Substitutions in a nanobody against a hemerythrin-like protein

The target was a hemerythrin-like domain-containing protein from Peptoclostridium: MLIWKDSYSVGVEAIDKQHKVLFEIGNDIASAMKSDKDDKYDDIMYMLEELIDYTEYHFSFEEEMLEKNGLPLSDKHLEQHRFFIDKLTEKKSDEIDESQGETLNELFGFVTDWIVTHILSTDKEYQAPLNGKGVF

The starting nanobody was: QVQLVETGGGLVQPGGSLRLSCTASGFTFSSYLVTWYRQAPGKQRELVAVISRRERFINYTDSVRGRFTISRDNTKNMVYLQMNSLKPEDTAVYYCNVIRLKSWGQGTQVTVSS

A model of the two together, with the target as the first chain:
């Protein structure tokens, strides 16, 4: 379970809202993994598609916000974006079913670790520059 | 072949309304998050609205919040942008986009002029 903490805020309301949605999607996947439903693996694969979509939207939003404010995208930030999307796309294409429960747990661990690391490392770096441009 | 077509643009007076439509061919919208962007003359293209595949999240840029409504009808393979209380600063070419497919339409012109 991903639990939002106030310390995760990056000082930009729009970005914080998007990070909370990433937490929500991640927690929905965790809840589906505990389900006894016959179609739970189909539901989980669908939720991974939502996560990929939202993550691409989130990255595009961040890139546009930085560009509009004359701030450069760091190589580290772009690399983390590309790495996450590539790994999610790779894991999704492997098709996950009931016999692959260990693969599903590994994927969820990757997702949760990435979300928290992205927030605490890369997106935090943009707080001071964006606040300096009047973006809160 | 993936193709997006925007319709519904036109000339309207300040305070008026328009409804833009986006129709997809070569794929179905039900599997994708869809965005509306706009580009005014001499400006960079900007995000206007986003809607997820199951409408779980919907968001707008601040300048249109409360005036514009994005929606989708997956049975008709369409996405809409209802634009109310239009202002001259809303004048732009409006595009629908599917980020994951890097697919753009040709756009539809909206002009708000007294």
């Amino acid at each position: 379970m991903l639990i939002w903490k106030d310390s995760y805020s990056v000082g930009v309301e729009a970005i914080d809202k998007q990070h909370k949605v990433l937490f929500e999607i991640g927690n929905d996947i965790a809840s589906a993994m505990k389900s006894d439903k016959d179609d739970k693996y189909d539901d989980i694969m669908y939720m991974l598609e939502e996560l990929i979509d939202y993550t691409e939207y989130h990255f595009s939003f961040e890139e546009e916000m930085l560009e509009k404010n004359g701030l450069p995208l760091s190589d580290k930030h772009l690399e983390q974006h590309r790495f996450f999307i590539d790994k999610l796309t790779e894991k999704k294409s492997d098709e996950i079913d009931e016999s692959q429960g260990e693969t599903l747990n590994e994927l969820f661990g990757f997702v949760t670790d990435w979300i928290v690391t992205h927030i605490l490392s890369t997106d935090k770096e943009y707080q001071a520059p964006l606040n300096g441009k009047g973006v809160f | 072949q993936v193709q997006l077509v925007e319709t519904g643009g036109g000339l309207v007076q300040p305070g008026g309304s328009l409804r833009l439509s986006c129709t997809a061919s070569g794929f179905t919208f039900s599997s994708y998050l869809v965005t509306w962007y706009r580009q005014a003359p001499g400006k960079q293209r900007e995000l206007v609205a986003v809607i997820s595949r199951r409408e779980r999240f919907i968001n707008y840029t601040d300048s249109v919040r409360g005036r514009f409504t994005i929606s989708r009808d997956n049975t008709k393979n369409m996405v809409y942008l209802q634009m109310n209380s239009l202002k001259p600063e809303d004048t732009a070419v409006y595009y629908c986009n599917v980020i994951r497919l890097k697919s753009w339409g040709q756009g539809t012109q909206v002009t708000v002029s007294s």

The site was helical and largely acidic, with Glu24, Asp28, Glu49, Glu50 and Asp53 lying near Val21, Ile25, Tyr54 and Tyr57. The binder met the acids with Arg53 and Arg56 of CDR2 and Arg100 of CDR3, and the nonpolar surface with residues including Leu33, Val50 and Phe57. All structures and binding changes here were computed, not observed. Numbering is sequential along each chain. Every substitution was made in the binder, on the best design so far, called the reference.

Swapping arginine 53 to lysine and arginine 54 to histidine left a weaker predicted binder. Arg53 had formed salt bridges with the target's Glu49 and Asp53, and Arg54 had rested against its Tyr46. The variant could not be placed reliably, so its contacts offered no explanation.

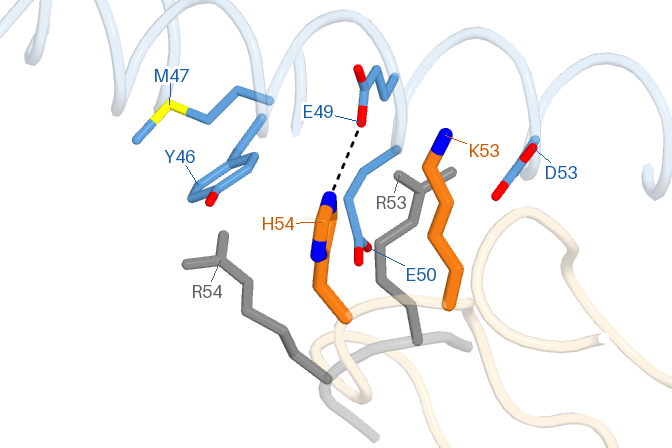
Arginine 53 to lysine and arginine 54 to histidine near target Tyr46, Glu49 and Asp53, with old side chains gray, new ones orange and target residues blue. Throughout, dashed lines are the polar contacts of just the one model drawn; the text goes by what most predictions agree on, which may be fewer bonds.

In silico, the valine 50 to leucine variant's affinity declined sharply. Val50 had sat against the target's Tyr57. Leucine, branching farther from the backbone, may have fitted poorly there, but no dependable pose emerged to show it.

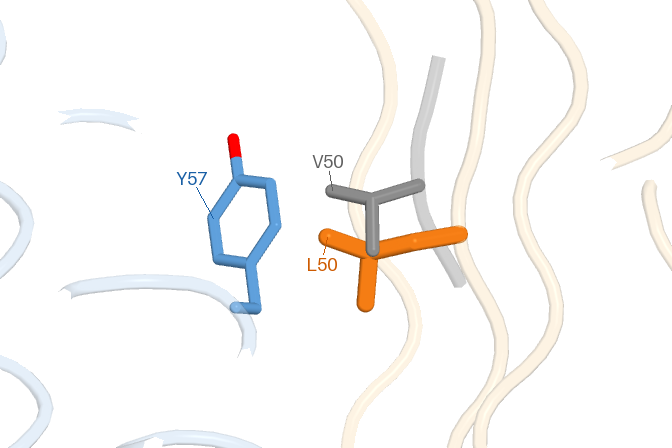
Valine 50 to leucine beside target Tyr57.

With arginine 53 to lysine and glutamate 55 to glycine, predicted affinity fell. Lys53 touched the target's Tyr46 and Glu50 but kept neither of arginine's salt bridges, a plausible cost. Position 55 made no lasting contact before or after.

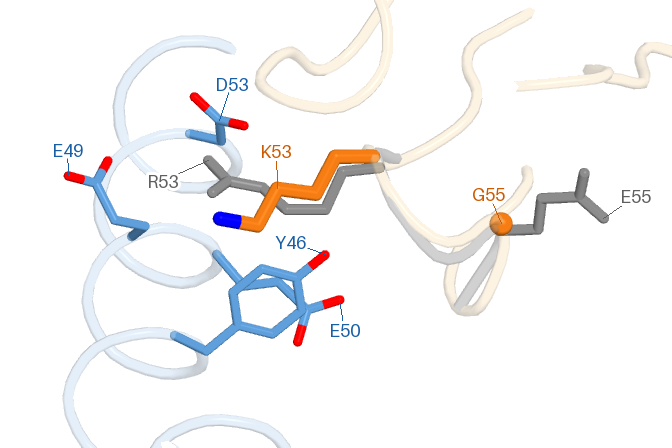
Arginine 53 to lysine and glutamate 55 to glycine, with target Tyr46, Glu49, Glu50 and Asp53.

For leucine 33 to isoleucine with arginine 53 to lysine, binding was expected to be stronger, and this design became the reference. The binder shifted. Ile33 in CDR1 still touched the target's Asp53 but lost the backbone hydrogen bond to it and the contact with Tyr57. Lys53 now paired with the target's Asp53 and Glu56, and framework Arg45 with its Glu64. The gain may have come from this new seating and could not be assigned to either substitution.

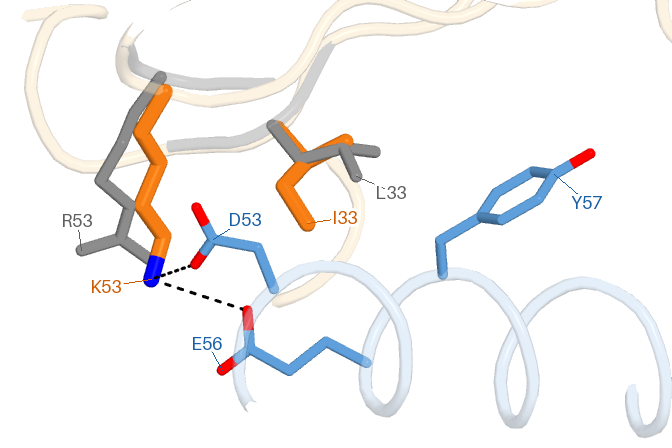
Leucine 33 to isoleucine and arginine 53 to lysine near target Asp53, Glu56 and Tyr57, with the old binder laid onto the new pose.

Swapping valine 50 and phenylalanine 57 both to tyrosine left a much weaker predicted binder. The new Tyr50 reached the target's Tyr54 and Tyr57, which Phe57 had touched, while residue 57 moved over to hydrogen-bond with target Asp28. The pose changed and Lys53 lost target Glu56, suggesting that the added bulk unseated the binder.

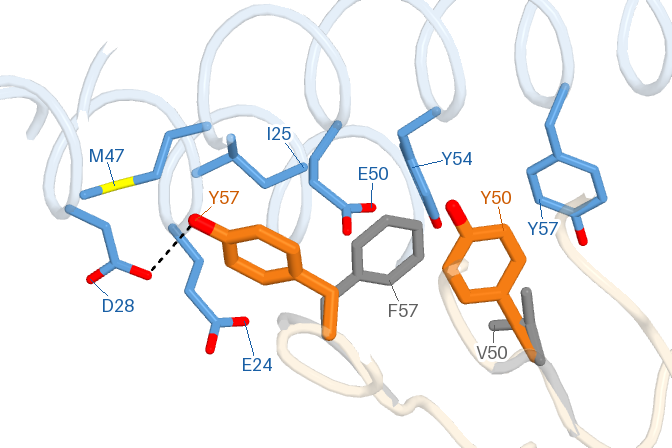
Valine 50 and phenylalanine 57 to tyrosine near target Asp28, Tyr54 and Tyr57, with the old binder laid onto the new pose.

In silico, affinity declined with isoleucine 33 back to leucine and isoleucine 99 to valine. Leu33 regained its backbone hydrogen bond to target Asp53, but the shorter Val99 left the target's Tyr57 and Ser60 for Glu56. The binder moved and Lys53 lost both salt bridges, which perhaps outweighed the recovered bond.

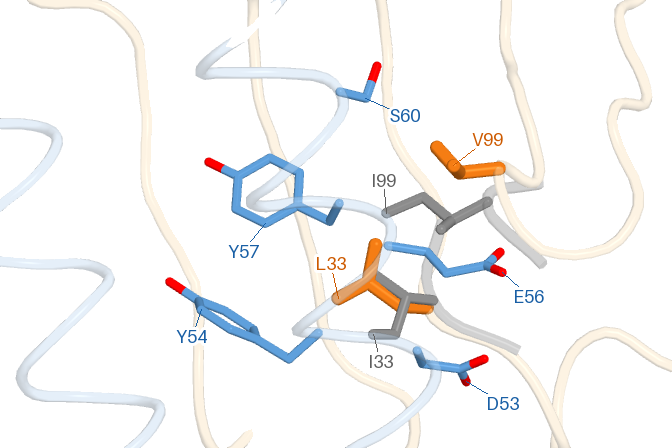
Isoleucine 33 to leucine and isoleucine 99 to valine near target Asp53, Tyr57 and Ser60, with the old binder laid onto the new pose.

With arginine 54 to lysine and phenylalanine 57 to leucine, predicted affinity fell. Lys54 preserved a salt bridge to target Glu49 but no longer lay against it. Phe57 had covered the target's Asp53, Tyr54 and Tyr57, whereas leucine reached only Tyr54. Reduced packing was a likely cause.

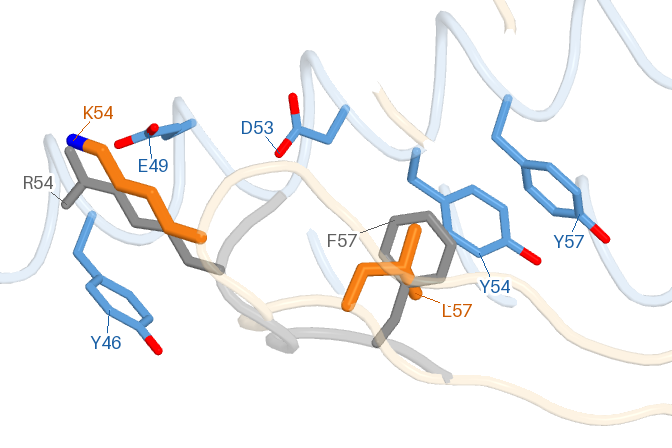
Arginine 54 to lysine and phenylalanine 57 to leucine near target Glu49, Tyr54 and Tyr57.

For lysine 53 to glutamine with asparagine 59 to aspartate, binding was expected to be stronger, and both were carried into a new reference. Gln53 replaced lysine's salt bridges with a hydrogen bond to target Asp53. Position 59, previously without a stable partner, formed a salt bridge with target Lys17. As the binder resettled, Ile33 made a backbone hydrogen bond to target Asp53 and framework Tyr37 bonded to target Glu64. A positive charge at 53 thus appeared dispensable, though the two substitutions were not separated.

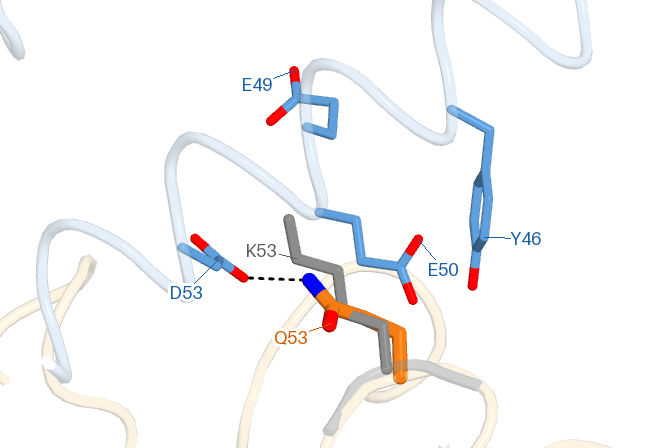
Lysine 53 to glutamine near target Glu50 and Asp53, with the old binder laid onto the new pose.

Swapping arginine 100 to tyrosine left a far weaker predicted binder, with no trustworthy pose. Arg100 had bridged the target's Glu49 and Asp53 while lying against its Ile52. A neutral ring presumably could not replace that charge pairing.

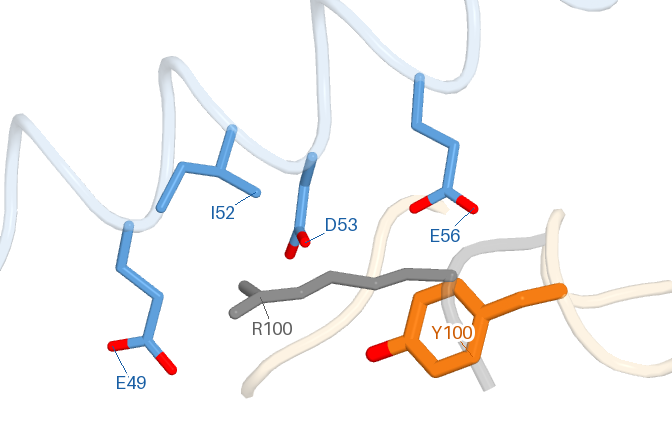
Arginine 100 to tyrosine near target Glu49, Ile52 and Asp53.

In silico, affinity declined steeply with valine 50 to serine and aspartate 59 to asparagine. Both new side chains hydrogen-bonded to target Tyr57, but the salt bridge to target Lys17 and the bond from binder Tyr37 to target Glu64 disappeared. The new polar bonds seemed poor compensation for these losses and for the smaller nonpolar surface at 50.

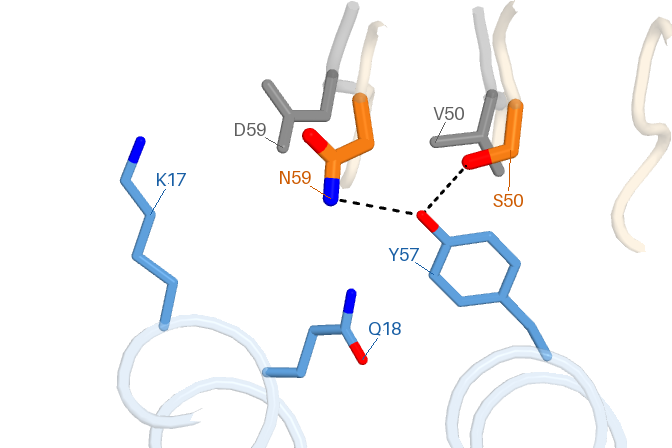
Valine 50 to serine and aspartate 59 to asparagine near target Lys17 and Tyr57.

With valine 50 to methionine, predicted affinity rose, and this design became the reference. Met50 kept the contact with target Tyr57. Binder Phe57 left that ring and gained the target's Glu24 and Ile25, and Arg56 gained a salt bridge to Glu24, although Arg100 lost its bridge to target Asp53. Methionine's flexible, unbranched chain may have fitted where leucine and tyrosine had not, while remaining nonpolar, unlike serine.

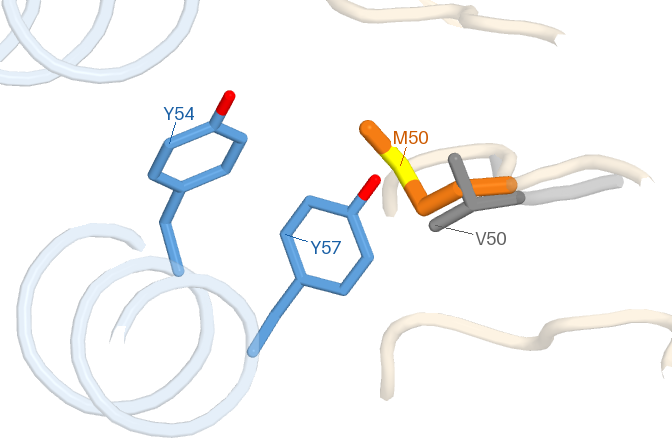
Valine 50 to methionine beside target Tyr54 and Tyr57.

For phenylalanine 57 to leucine, this time alone, binding was expected to be weaker. Leucine kept the target's Val21, Ile25 and Tyr54 but exchanged Glu24 for Glu50, and binder Arg56 lost its bridge to Glu24. The broad ring probably filled this patch better and helped position its neighbor.

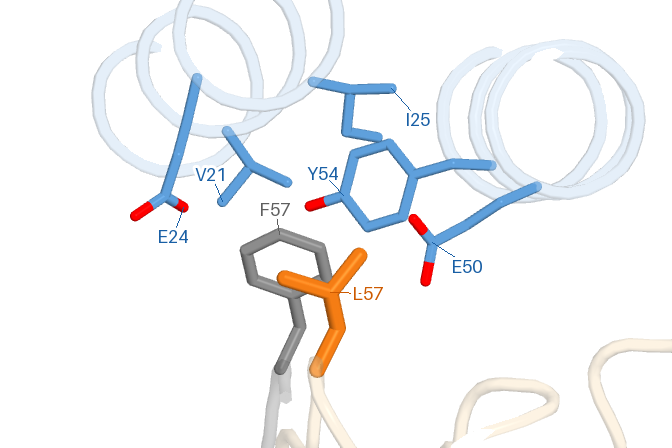
Phenylalanine 57 to leucine near target Val21, Glu24, Ile25 and Tyr54.

Swapping phenylalanine 57 and isoleucine 99 both to tyrosine left a weaker predicted binder. Residue 57 lost the target's Tyr54, and residue 99 kept the target's Ser60 but lost its Tyr57. Both larger side chains therefore gave up packing against an aromatic ring, and either could have been responsible.

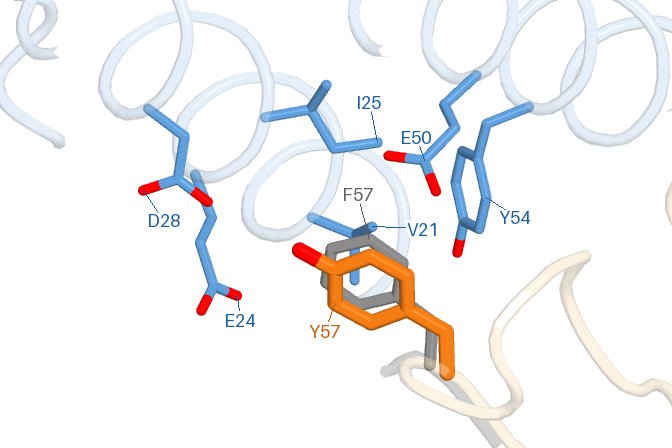
Phenylalanine 57 to tyrosine near target Val21, Glu24, Ile25 and Tyr54.

In silico, affinity declined greatly with isoleucine 33 to glutamate and arginine 56 to tyrosine, and the pose became uncertain. Ile33 had sat against target Asp53, which would tend to repel a glutamate. Arg56 had paired with the target's Glu24, Asp28 and Glu50. Either substitution could have spoiled the charge match.

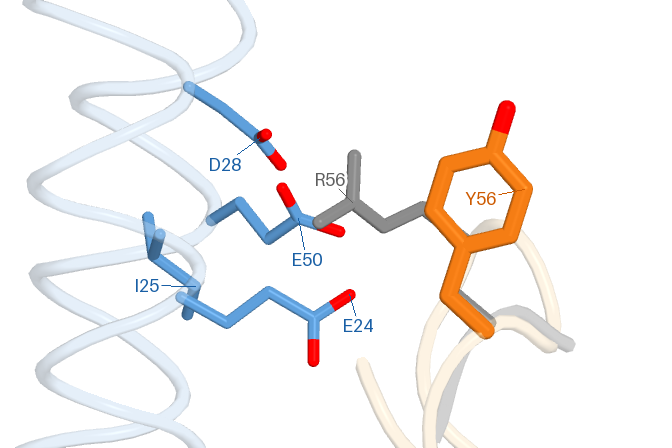
Arginine 56 to tyrosine near target Glu24, Asp28 and Glu50, with the variant laid onto the earlier design's pose.

With serine 31 to aspartate, predicted affinity held, and the reference stayed. Both side chains only grazed target Asp53, so the added charge was probably too peripheral to matter.

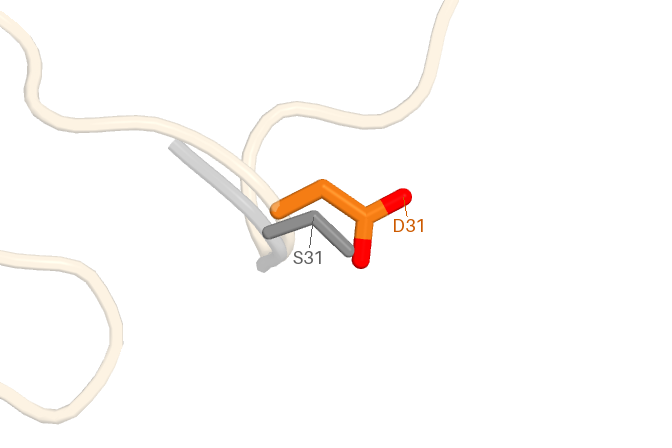
Serine 31 to aspartate, with no target residue close enough to be drawn.

For aspartate 59 to glutamate, binding was expected to be on par with the reference, which was retained. The longer side chain gave up the salt bridge to target Lys17 and hydrogen-bonded to the target's Gln18, Tyr54 and Tyr57. That bridge thus seemed replaceable.

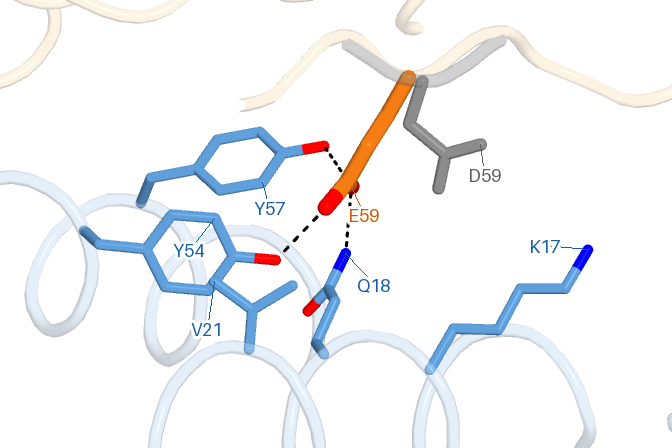
Aspartate 59 to glutamate near target Lys17, Gln18, Tyr54 and Tyr57.

The best design carried leucine 33 to isoleucine, valine 50 to methionine, arginine 53 to glutamine and asparagine 59 to aspartate. It was predicted to bind far better than the start, with a confidently modelled interface. Its sequence was: QVQLVETGGGLVQPGGSLRLSCTASGFTFSSYIVTWYRQAPGKQRELVAMISQRERFIDYTDSVRGRFTISRDNTKNMVYLQMNSLKPEDTAVYYCNVIRLKSWGQGTQVTVSS

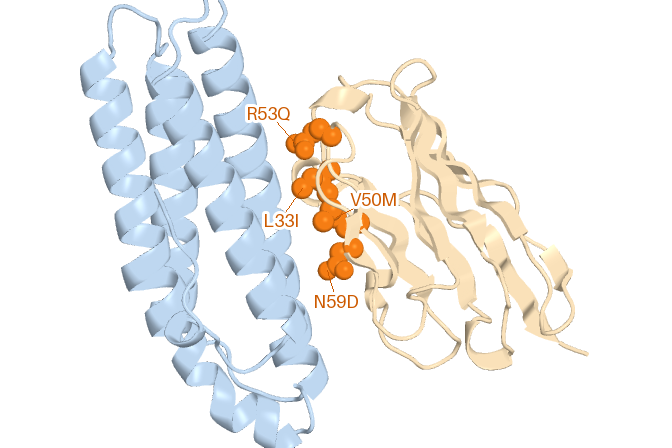
The final complex, with the target pale blue, the binder pale orange and side chains that differ from the start as orange spheres.

The predictions favored a binder with a closely fitted nonpolar center flanked by arginines. Met50 and Ile99 lay against the target's Tyr57, Phe57 covered its Val21, Ile25 and Tyr54, and Ile33 met its Asp53 and Tyr54. Binder Arg56 paired with target Glu24, Asp28 and Glu50, and Arg100 with Glu49. A neutral hydrogen-bonding glutamine served at binder position 53, and either acid at 59.

The predictions disfavored leucine at binder position 50 or 57 and tyrosine at 100. On the weaker evidence of paired substitutions, they also argued against serine at 50, tyrosine at 50, 56, 57 or 99, valine at 99, glutamate at 33, and replacing Arg54.